The target is a gamma-glutamylcyclotransferase family protein from Desulfobulbaceae, or possibly one domain of it. The binding site spans two helical stretches and their neighboring loops and strands, and the binder is a nanobody.

Target sequence: MHYLVFVYGTLKKGFSNHRLLTGAEFVGAAQTLEKFAMYYSTGTPIVLKEEAVSPIFGELYRVDEKILAALDSLEGHPDWYRREQVDISVDDGGQGKRLETAWLYFSLDKRGMLVPSGKFLSEVEPQW

Starting nanobody: EVQLVESGGGLVQAGGSLRLSCVASGIIIEDRVMAWYRQPPGNERDWVATIRRDGTPAADSVKGRFTVSRDNAKNTLYLQMNSLEPEDTATYYCWDLENLIWGQGTLVTVSS

Structure prediction before any mutation:
């Protein structure tokens, strides 16, 4: 069984946790249709469902049950982060953009500084 | 080949403490995301706690009682379990999230 997962942080290509997606299919660069709020603290972004600031930008992956369990462990789902289905616009590289529904890990706690752009760019530099 | 070997399980009275060990070979655990899971008798595996660069999140049922740590020199992951309850009775597994590899588990039995 396969699942669509939207990643916006350290799971993205080139970031520290991307190895957890080994064996997953990269579907494309993506963004949320609905607006949320991204915050950043000490190398890690979070996204809050209840604040509407910007679309969240990231990447869409197709994963199996084993990889989904690993992502749940990384995020402490459901007690630390809680994943929910959201609408995603994805660019899969050839035929324009399409709409998908995918899992997104929302933080249950606000922390850090607002990232108004909704784009997580670096683990080692300020996002502003 | 990656191998994870848990140890330190046993019988303990409620309110007691245990420290579980997970010795890794074939990987270097420093800075690696790893987790502890447990499987109560007759039940599914439940997430217990994760160690990651920016924290060590734990399930609500064990928060404040269980602590994950590692000793990089020994390539060993630990689970310190305090204030044990009978409901903590389970086989405990460590898990390498990157390779999706489980250990064989160590049994913890908490008597009332």
């Amino acid at each position: 069984m396969h699942y669509l997962v939207f990643v916006y942080g350290t799971l993205k290509k080139g970031f520290s946790n991307h190895r957890l997606l080994t064996g997953a299919e990269f579907v494309g660069a993506a963004q949320t249709l609905e607006k949320f709020a991204m915050y950043y603290s000490t190398g890690t972004p979070i996204v809050l469902k209840e604040e509407a600031v910007s679309p969240i930008f990231g990447e869409l992956y197709r994963v199996d049950e084993k990889i989904l369990a690993a992502l749940d462990s990384l995020e402490g789902h459901p007690d630390w982060y809680r994943r929910e289905q959201v609408d995603i616009s994805v660019d899969d590289g050839g035929q324009g953009k399409r709409l998908e529904t995918a899992w997104l890990y929302f933080s249950l706690d606000k922390r850090g500084m607002l990232v108004p752009s909704g784009k997580f760019l670096s683990e080692v530099e300020p996002q502003w | 080949e990656v191998q994870l070997v848990e140890s330190g399980g046993g019988l303990v009275q409620a309110g007691g403490s245990l420290r579980l060990s997970c010795v890794a070979s074939g990987i270097i655990i420093e800075d690696r995301v790893m987790a502890w899971y447990r499987q109560p008798p007759g039940n599914e595996r439940d997430w217990v706690a994760t160690i990651r660069r920016d924290g060590t999140p734990a399930a609500d049922s064990v928060k404040g009682r269980f602590t994950v740590s590692r000793d990089n020199a020994k390539n060993t992951l630990y689970l310190q379990m305090n204030s044990l309850e009978p409901e903590d009775t389970a086989t405990y597994y460590c898990w390498d999230l990157e390779n999706l590899i489980w250990g064989q588990g160590t049994l913890v039995t908490v008597s009332s």

All structures and binding outcomes here are computational predictions, and none has been measured. Residues are numbered sequentially along each chain, not by an antibody scheme.

At the start, the nanobody's CDR3 loop lies against the target helix running from Lys66 to Glu75 and reaches across to Arg19 and Leu20. CDR1 and the framework meet the same helix, while CDR2 covers its end and extends to the target's Trp80 and Thr44. Each trial mutates the best design so far, the incumbent, and is compared with it.

The first trial changes threonine 50 to histidine in CDR2, and predicted binding is far weaker. Thr50 rests against the target's Ser73 and hydrogen-bonds to its backbone. With histidine, the nanobody has no reliably predicted position on the target, perhaps because a ring cannot fit where a small hydroxyl group approaches the main chain.

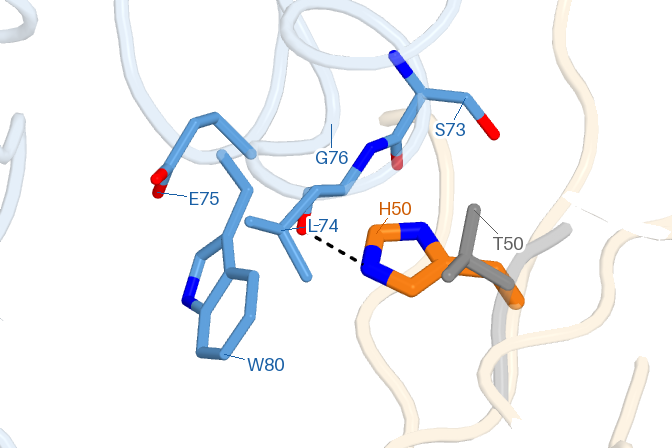
Threonine 50 to histidine, with the old side chain in gray, the new one in orange, and target residues including Ser73 and Leu74 in blue. Dashes in these pictures mark polar contacts in a single prediction; a bond that most other predictions lack is treated as absent in the text.

Next come three mutations together: valine 33 to isoleucine in CDR1, with threonine 50 to lysine and arginine 52 to tyrosine in CDR2. The variant badly underperforms in silico, and its placement is uncertain. In the incumbent, Val33 touches the target's Leu74, while Arg52 hydrogen-bonds to that residue's backbone, lies against Leu74 and Trp80, and forms a salt bridge with Glu75. Tyrosine cannot supply that charge and lysine removes the Thr50 hydroxyl, so there are several plausible causes.

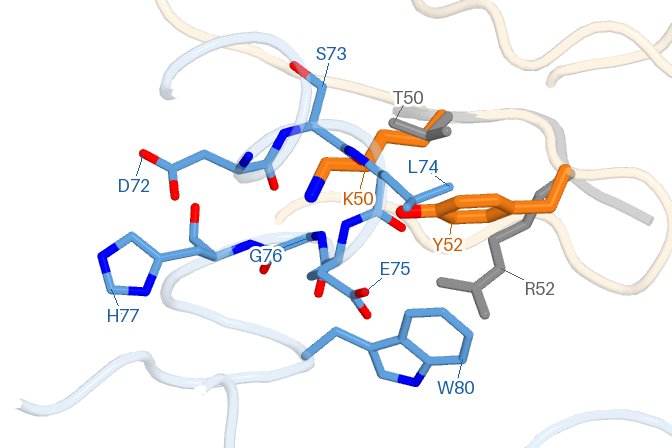
Arginine 52 to tyrosine and threonine 50 to lysine, overlaid on the earlier pose near target Ser73, Glu75 and Trp80.

Changing glutamate 98 to lysine in CDR3 is predicted to be strongly deleterious. Glu98 sits against the target's Arg19 and Leu20, and the mutant yields no dependable complex. A positive charge beside Arg19 may be unwelcome.

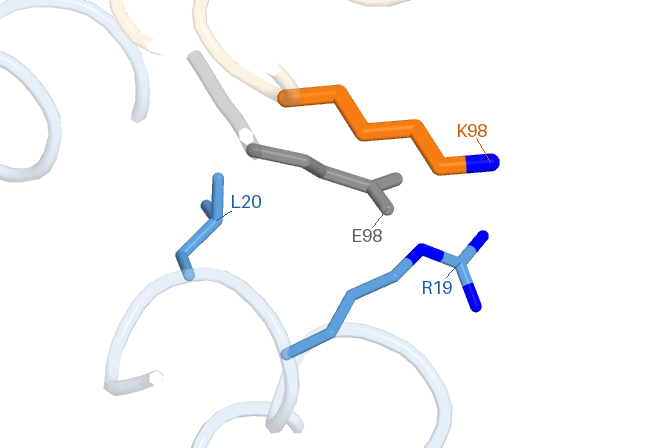
Glutamate 98 to lysine beside target Arg19 and Leu20.

At the same position, glutamate 98 to aspartate gives a much poorer predicted binder, again without a settled placement. Aspartate keeps the negative charge but is one carbon shorter, which suggests that reaching the target's Arg19 and Leu20 matters and that charge alone is not enough.

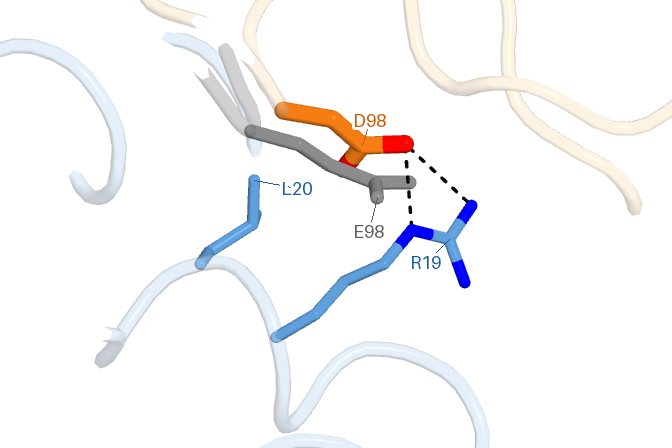
Glutamate 98 to aspartate beside target Arg19 and Leu20.

Mutating threonine 50 to methionine is predicted to diminish binding sharply. No trustworthy bound arrangement emerges. Methionine is flexible, but it is longer than threonine and has no hydroxyl to offer the backbone of the target's Ser73. Like histidine and lysine, it may simply be too large.

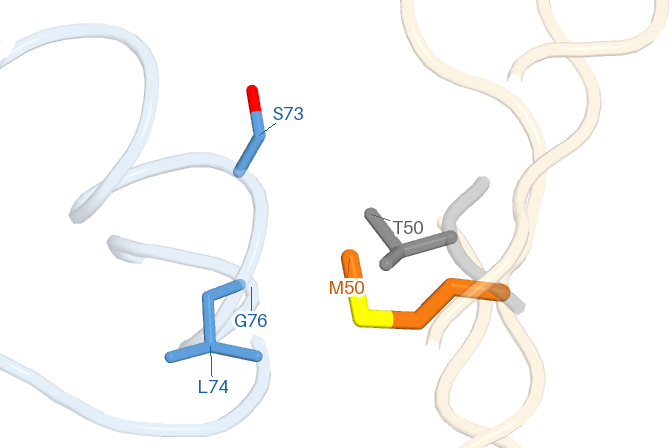
Threonine 50 to methionine near target Ser73, Leu74 and Gly76.

A CDR3 trial pairs tryptophan 95 to leucine with glutamate 98 to leucine. The pair is predicted to be neutral, so the incumbent stays. Trp95 covers the target's Ala69, Ala70 and Ser73, whereas Leu95 makes no lasting contact. Leu98 keeps target Leu20 and trades Arg19 for Asn17. Elsewhere, the binder's Pro57 gains contact with target Gly76, while some packing along the helix is lost. In this combination, at least, position 98 can do without a charge.

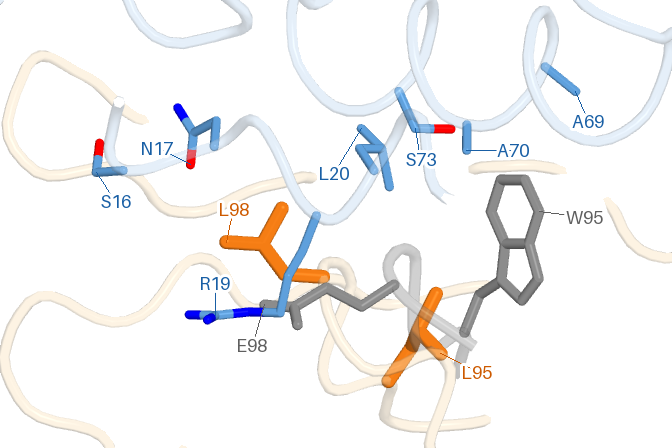
Glutamate 98 to leucine and tryptophan 95 to leucine near target Asn17, Leu20, Ala70 and Ser73.

In CDR1, valine 33 to proline is predicted to boost binding greatly, and this design becomes the incumbent. Both residues lean on the target's Leu74, so the contacts do not explain the gain. One possibility is that proline's ring, which restricts the backbone, holds the loop in a shape suited to binding.

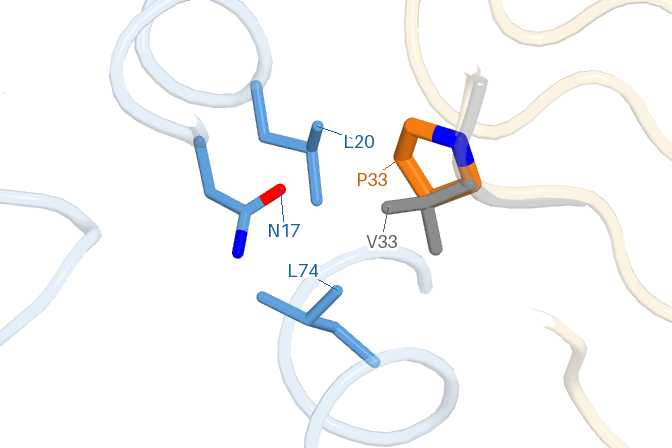
Valine 33 to proline near target Asn17, Leu20 and Leu74.

Also in CDR1, aspartate 31 to asparagine leaves predicted binding about the same and is not kept. Neither residue engages the target consistently, which fits the small consequence of removing this charge.

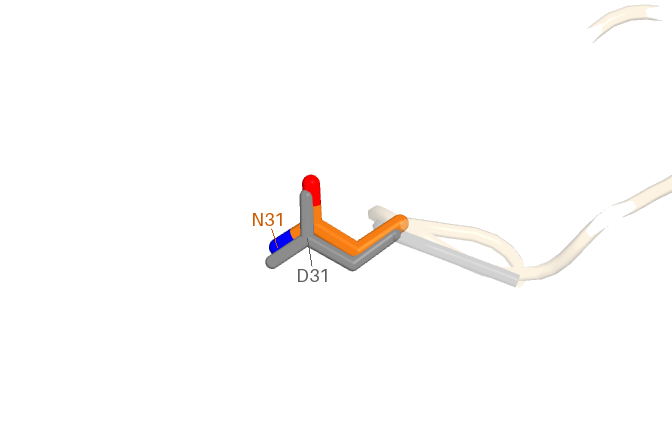
Aspartate 31 to asparagine, with no target residue close enough to draw.

Proline 33 to leucine, combined with leucine 97 to isoleucine in CDR3, makes predicted binding much weaker. The incumbent's Pro33 meets target Leu74, and its Leu97 nestles among Leu20, Ala70, Ser73 and Leu74. The variant cannot be placed with confidence. Both replacements are hydrophobic, so shape or backbone preference is the likelier problem, though either mutation could be responsible.

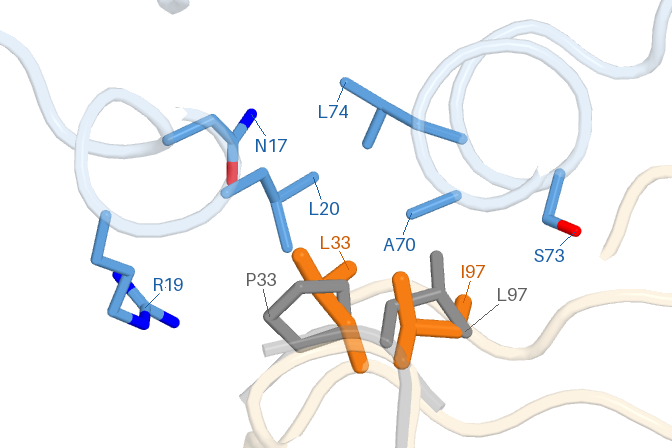
Leucine 97 to isoleucine and proline 33 to leucine near target Leu20, Ala70 and Leu74.

With alanine 59 to leucine in CDR2, the nanobody underperforms in silico by a wide margin. Ala59 only grazes the target's Asp79, yet the mutant has no clear binding mode. A bulky, greasy side chain may fit poorly beside that acidic loop residue.

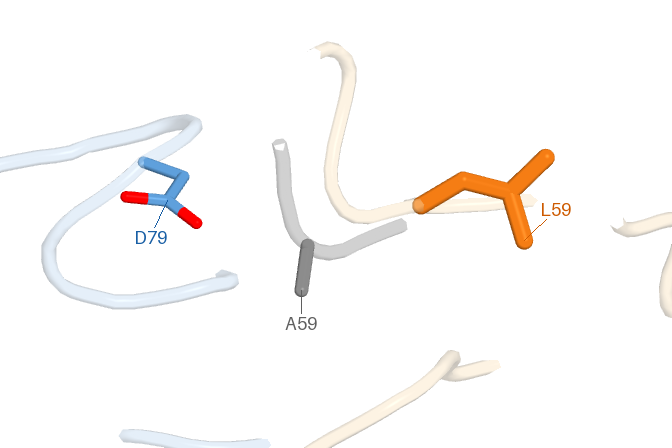
Alanine 59 to leucine, overlaid on the earlier pose beside target Asp79.

Tryptophan 95 to tyrosine and leucine 97 to proline together produce a far better predicted binder, and both join Pro33 in the incumbent. Tyr95 keeps the target's Ala70 and Ser73 but releases Ala69, while Pro97 keeps Leu20 and Ala70 but releases Ser73 and Leu74. Target Ser73 also loses its hydrogen bond from the binder's Tyr37 and its packing with Trp47 and Thr50. Lost contacts do not explain an improvement, but a stiffer, more compact CDR3 might. Neither mutation can be credited alone.

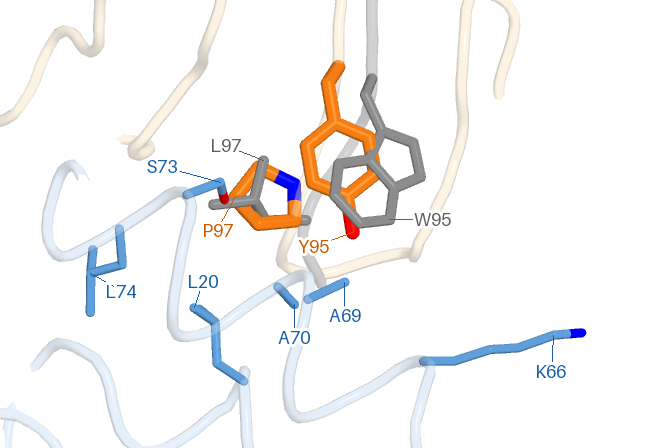
Leucine 97 to proline and tryptophan 95 to tyrosine near target Leu20, Ala70 and Ser73.

Changing tyrosine 95 to tryptophan and proline 97 to alanine is predicted to be highly deleterious. The restored Trp95 reaches only the target's Ser73, and Ala97 just skims Leu20 and Ala70. Both positions thus loosen their hold on Ala70, and alanine also lacks proline's backbone constraint. Merely having a small residue at 97 does not appear sufficient.

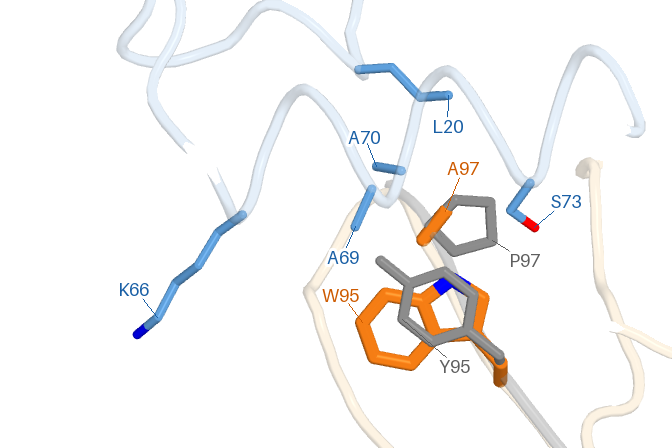
Tyrosine 95 to tryptophan and proline 97 to alanine near target Leu20, Ala70 and Ser73.

The next trial combines proline 33 to tyrosine, alanine 35 to phenylalanine and proline 97 to serine. Predicted binding is far weaker, with no convincing complex. In CDR1, Pro33 contacts target Leu74 and Ala35 brushes Ser73, so aromatic rings here could crowd the helix. Serine, meanwhile, puts a polar group where Pro97 meets the target's nonpolar Leu20 and Ala70. These effects cannot be separated.

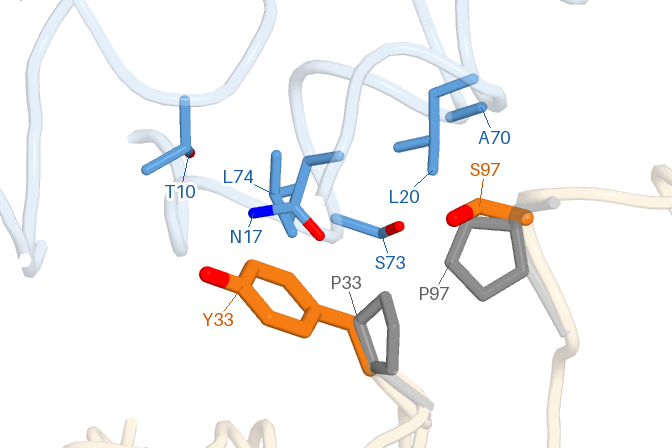
Proline 33 to tyrosine and proline 97 to serine, overlaid on the earlier pose near target Leu20, Ala70 and Leu74.

Another triple changes isoleucine 28 to aspartate in CDR1, along with arginine 53 to histidine and alanine 58 to valine in CDR2. It outperforms the incumbent in silico, and all three mutations are carried forward. Arg53's salt bridge to the target's Glu123 gives way to glancing contact between His53 and target Thr42 and Thr44. Positions 28 and 58 have no persistent target contact before or after, so the source of the gain is unclear.

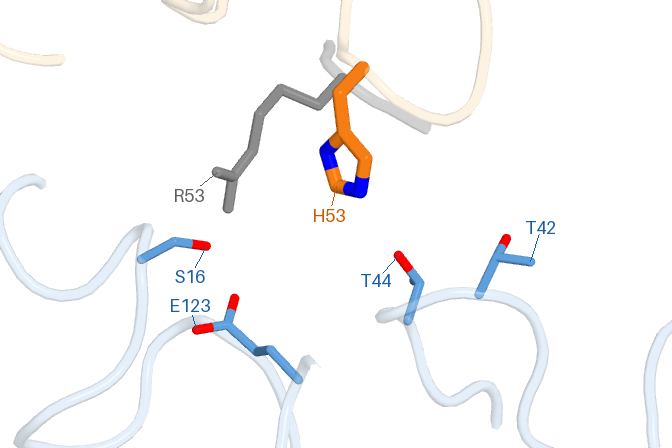
Arginine 53 to histidine near target Thr42, Thr44 and Glu123.

Lengthening aspartate 54 to glutamate in CDR2 is predicted to be neutral, and Asp54 stays. Aspartate touches and hydrogen-bonds to the target's Thr44 and forms a salt bridge with Arg111. Glutamate preserves the Thr44 interactions but loses the bridge, suggesting that this charge pair is dispensable.

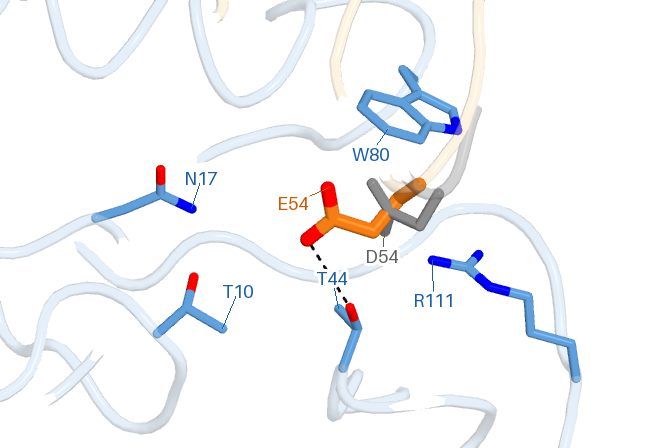
Aspartate 54 to glutamate near target Thr44, Trp80 and Arg111.

Proline 57 to lysine in CDR2, together with tyrosine 95 to valine, is predicted to diminish binding severely. The variant's position on the target is unresolved. Pro57 normally lies against the target's Trp80, a favorable kind of ring-to-ring contact that lysine may not reproduce. Valine is also probably too short to replace Tyr95 against target Ala70 and Ser73.

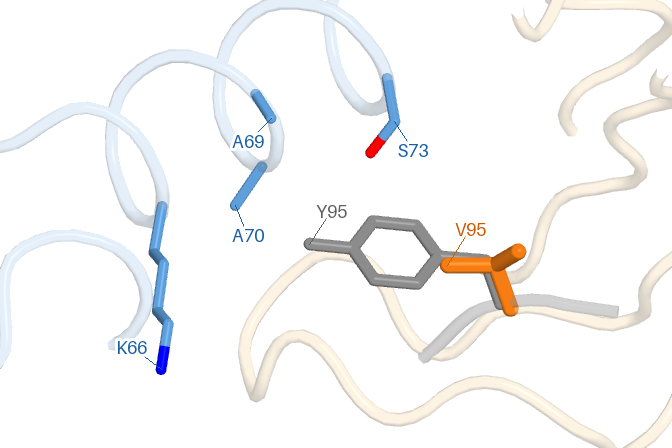
Tyrosine 95 to valine, overlaid on the earlier pose near target Ala69, Ala70 and Ser73.

Mutating proline 57 to valine and proline 97 to isoleucine yields a much poorer predicted binder. Val57 still meets the target's Trp80, and Ile97 adds Ser73 and Leu74 to the existing Leu20 and Ala70 contacts. The binder's Tyr37 regains its hydrogen bond to Ser73, although Tyr95 loses Ala70. The extra contacts bring no net benefit, perhaps because two backbone constraints are gone or because isoleucine displaces Tyr95.

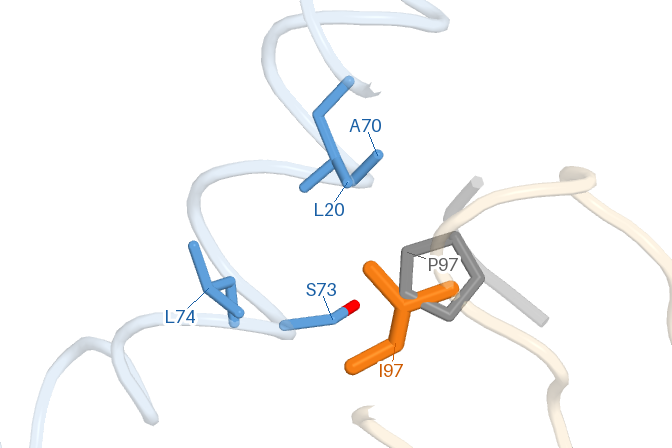
Proline 97 to isoleucine near target Leu20, Ala70, Ser73 and Leu74.

A variant carrying alanine 35 to isoleucine and aspartate 54 to tyrosine underperforms heavily in silico. Its bound geometry is too uncertain to read. Isoleucine adds bulk close to the target's Ser73, while tyrosine replaces a short acid beside Thr44 and Arg111 with a large ring. Either could disturb the fit.

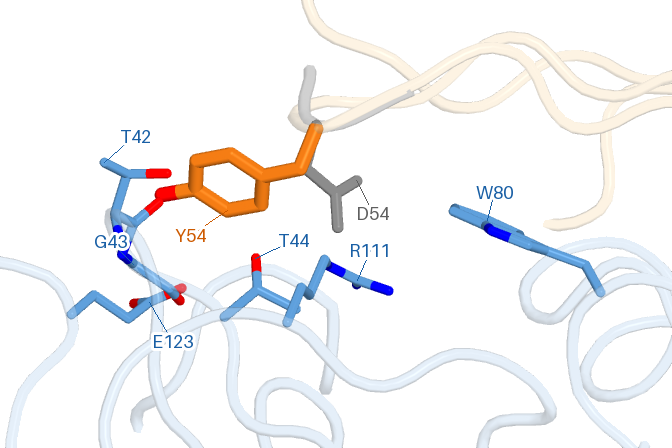
Aspartate 54 to tyrosine, overlaid on the earlier pose near target Thr44, Trp80 and Arg111.

The best design overall carries Asp28, Pro33, His53, Val58, Tyr95 and Pro97. Its predicted binding is far stronger than the starting nanobody's, and its interface is modelled with confidence.

Final nanobody: EVQLVESGGGLVQAGGSLRLSCVASGIDIEDRPMAWYRQPPGNERDWVATIRHDGTPVADSVKGRFTVSRDNAKNTLYLQMNSLEPEDTATYYCYDPENLIWGQGTLVTVSS

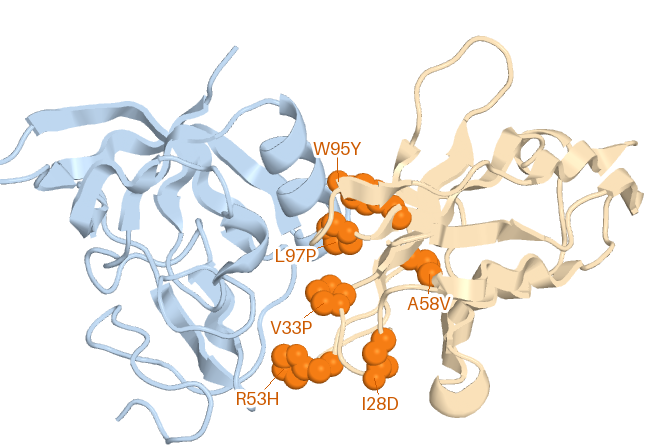
The final complex, with the target in pale blue, the binder in pale orange and the mutated side chains as orange spheres.

Against this target, the predictions favor compact, constrained side chains on the nonpolar patch of Leu20, Ala70 and Leu74: proline at binder position 33, and proline at 97 paired with tyrosine at 95. In CDR2, they favor a small hydroxyl-bearing residue at 50 for the backbone of target Ser73, arginine at 52 for Leu74 and Glu75, an acid at 54 to hydrogen-bond with Thr44, and proline at 57 against Trp80. Position 98 appears to need enough reach for target Leu20, without a positive charge. The binder's Tyr37, Trp47, Asp60 and Leu100 complete the interface, though no trial varies them.

The predictions disfavor added bulk at binder positions 50 and 59. They also argue against large residues at 35 and against replacing the interface prolines, although that evidence comes mostly from combined mutations. Overall, they appear to favor a close fit around the target helix over simply adding contacts.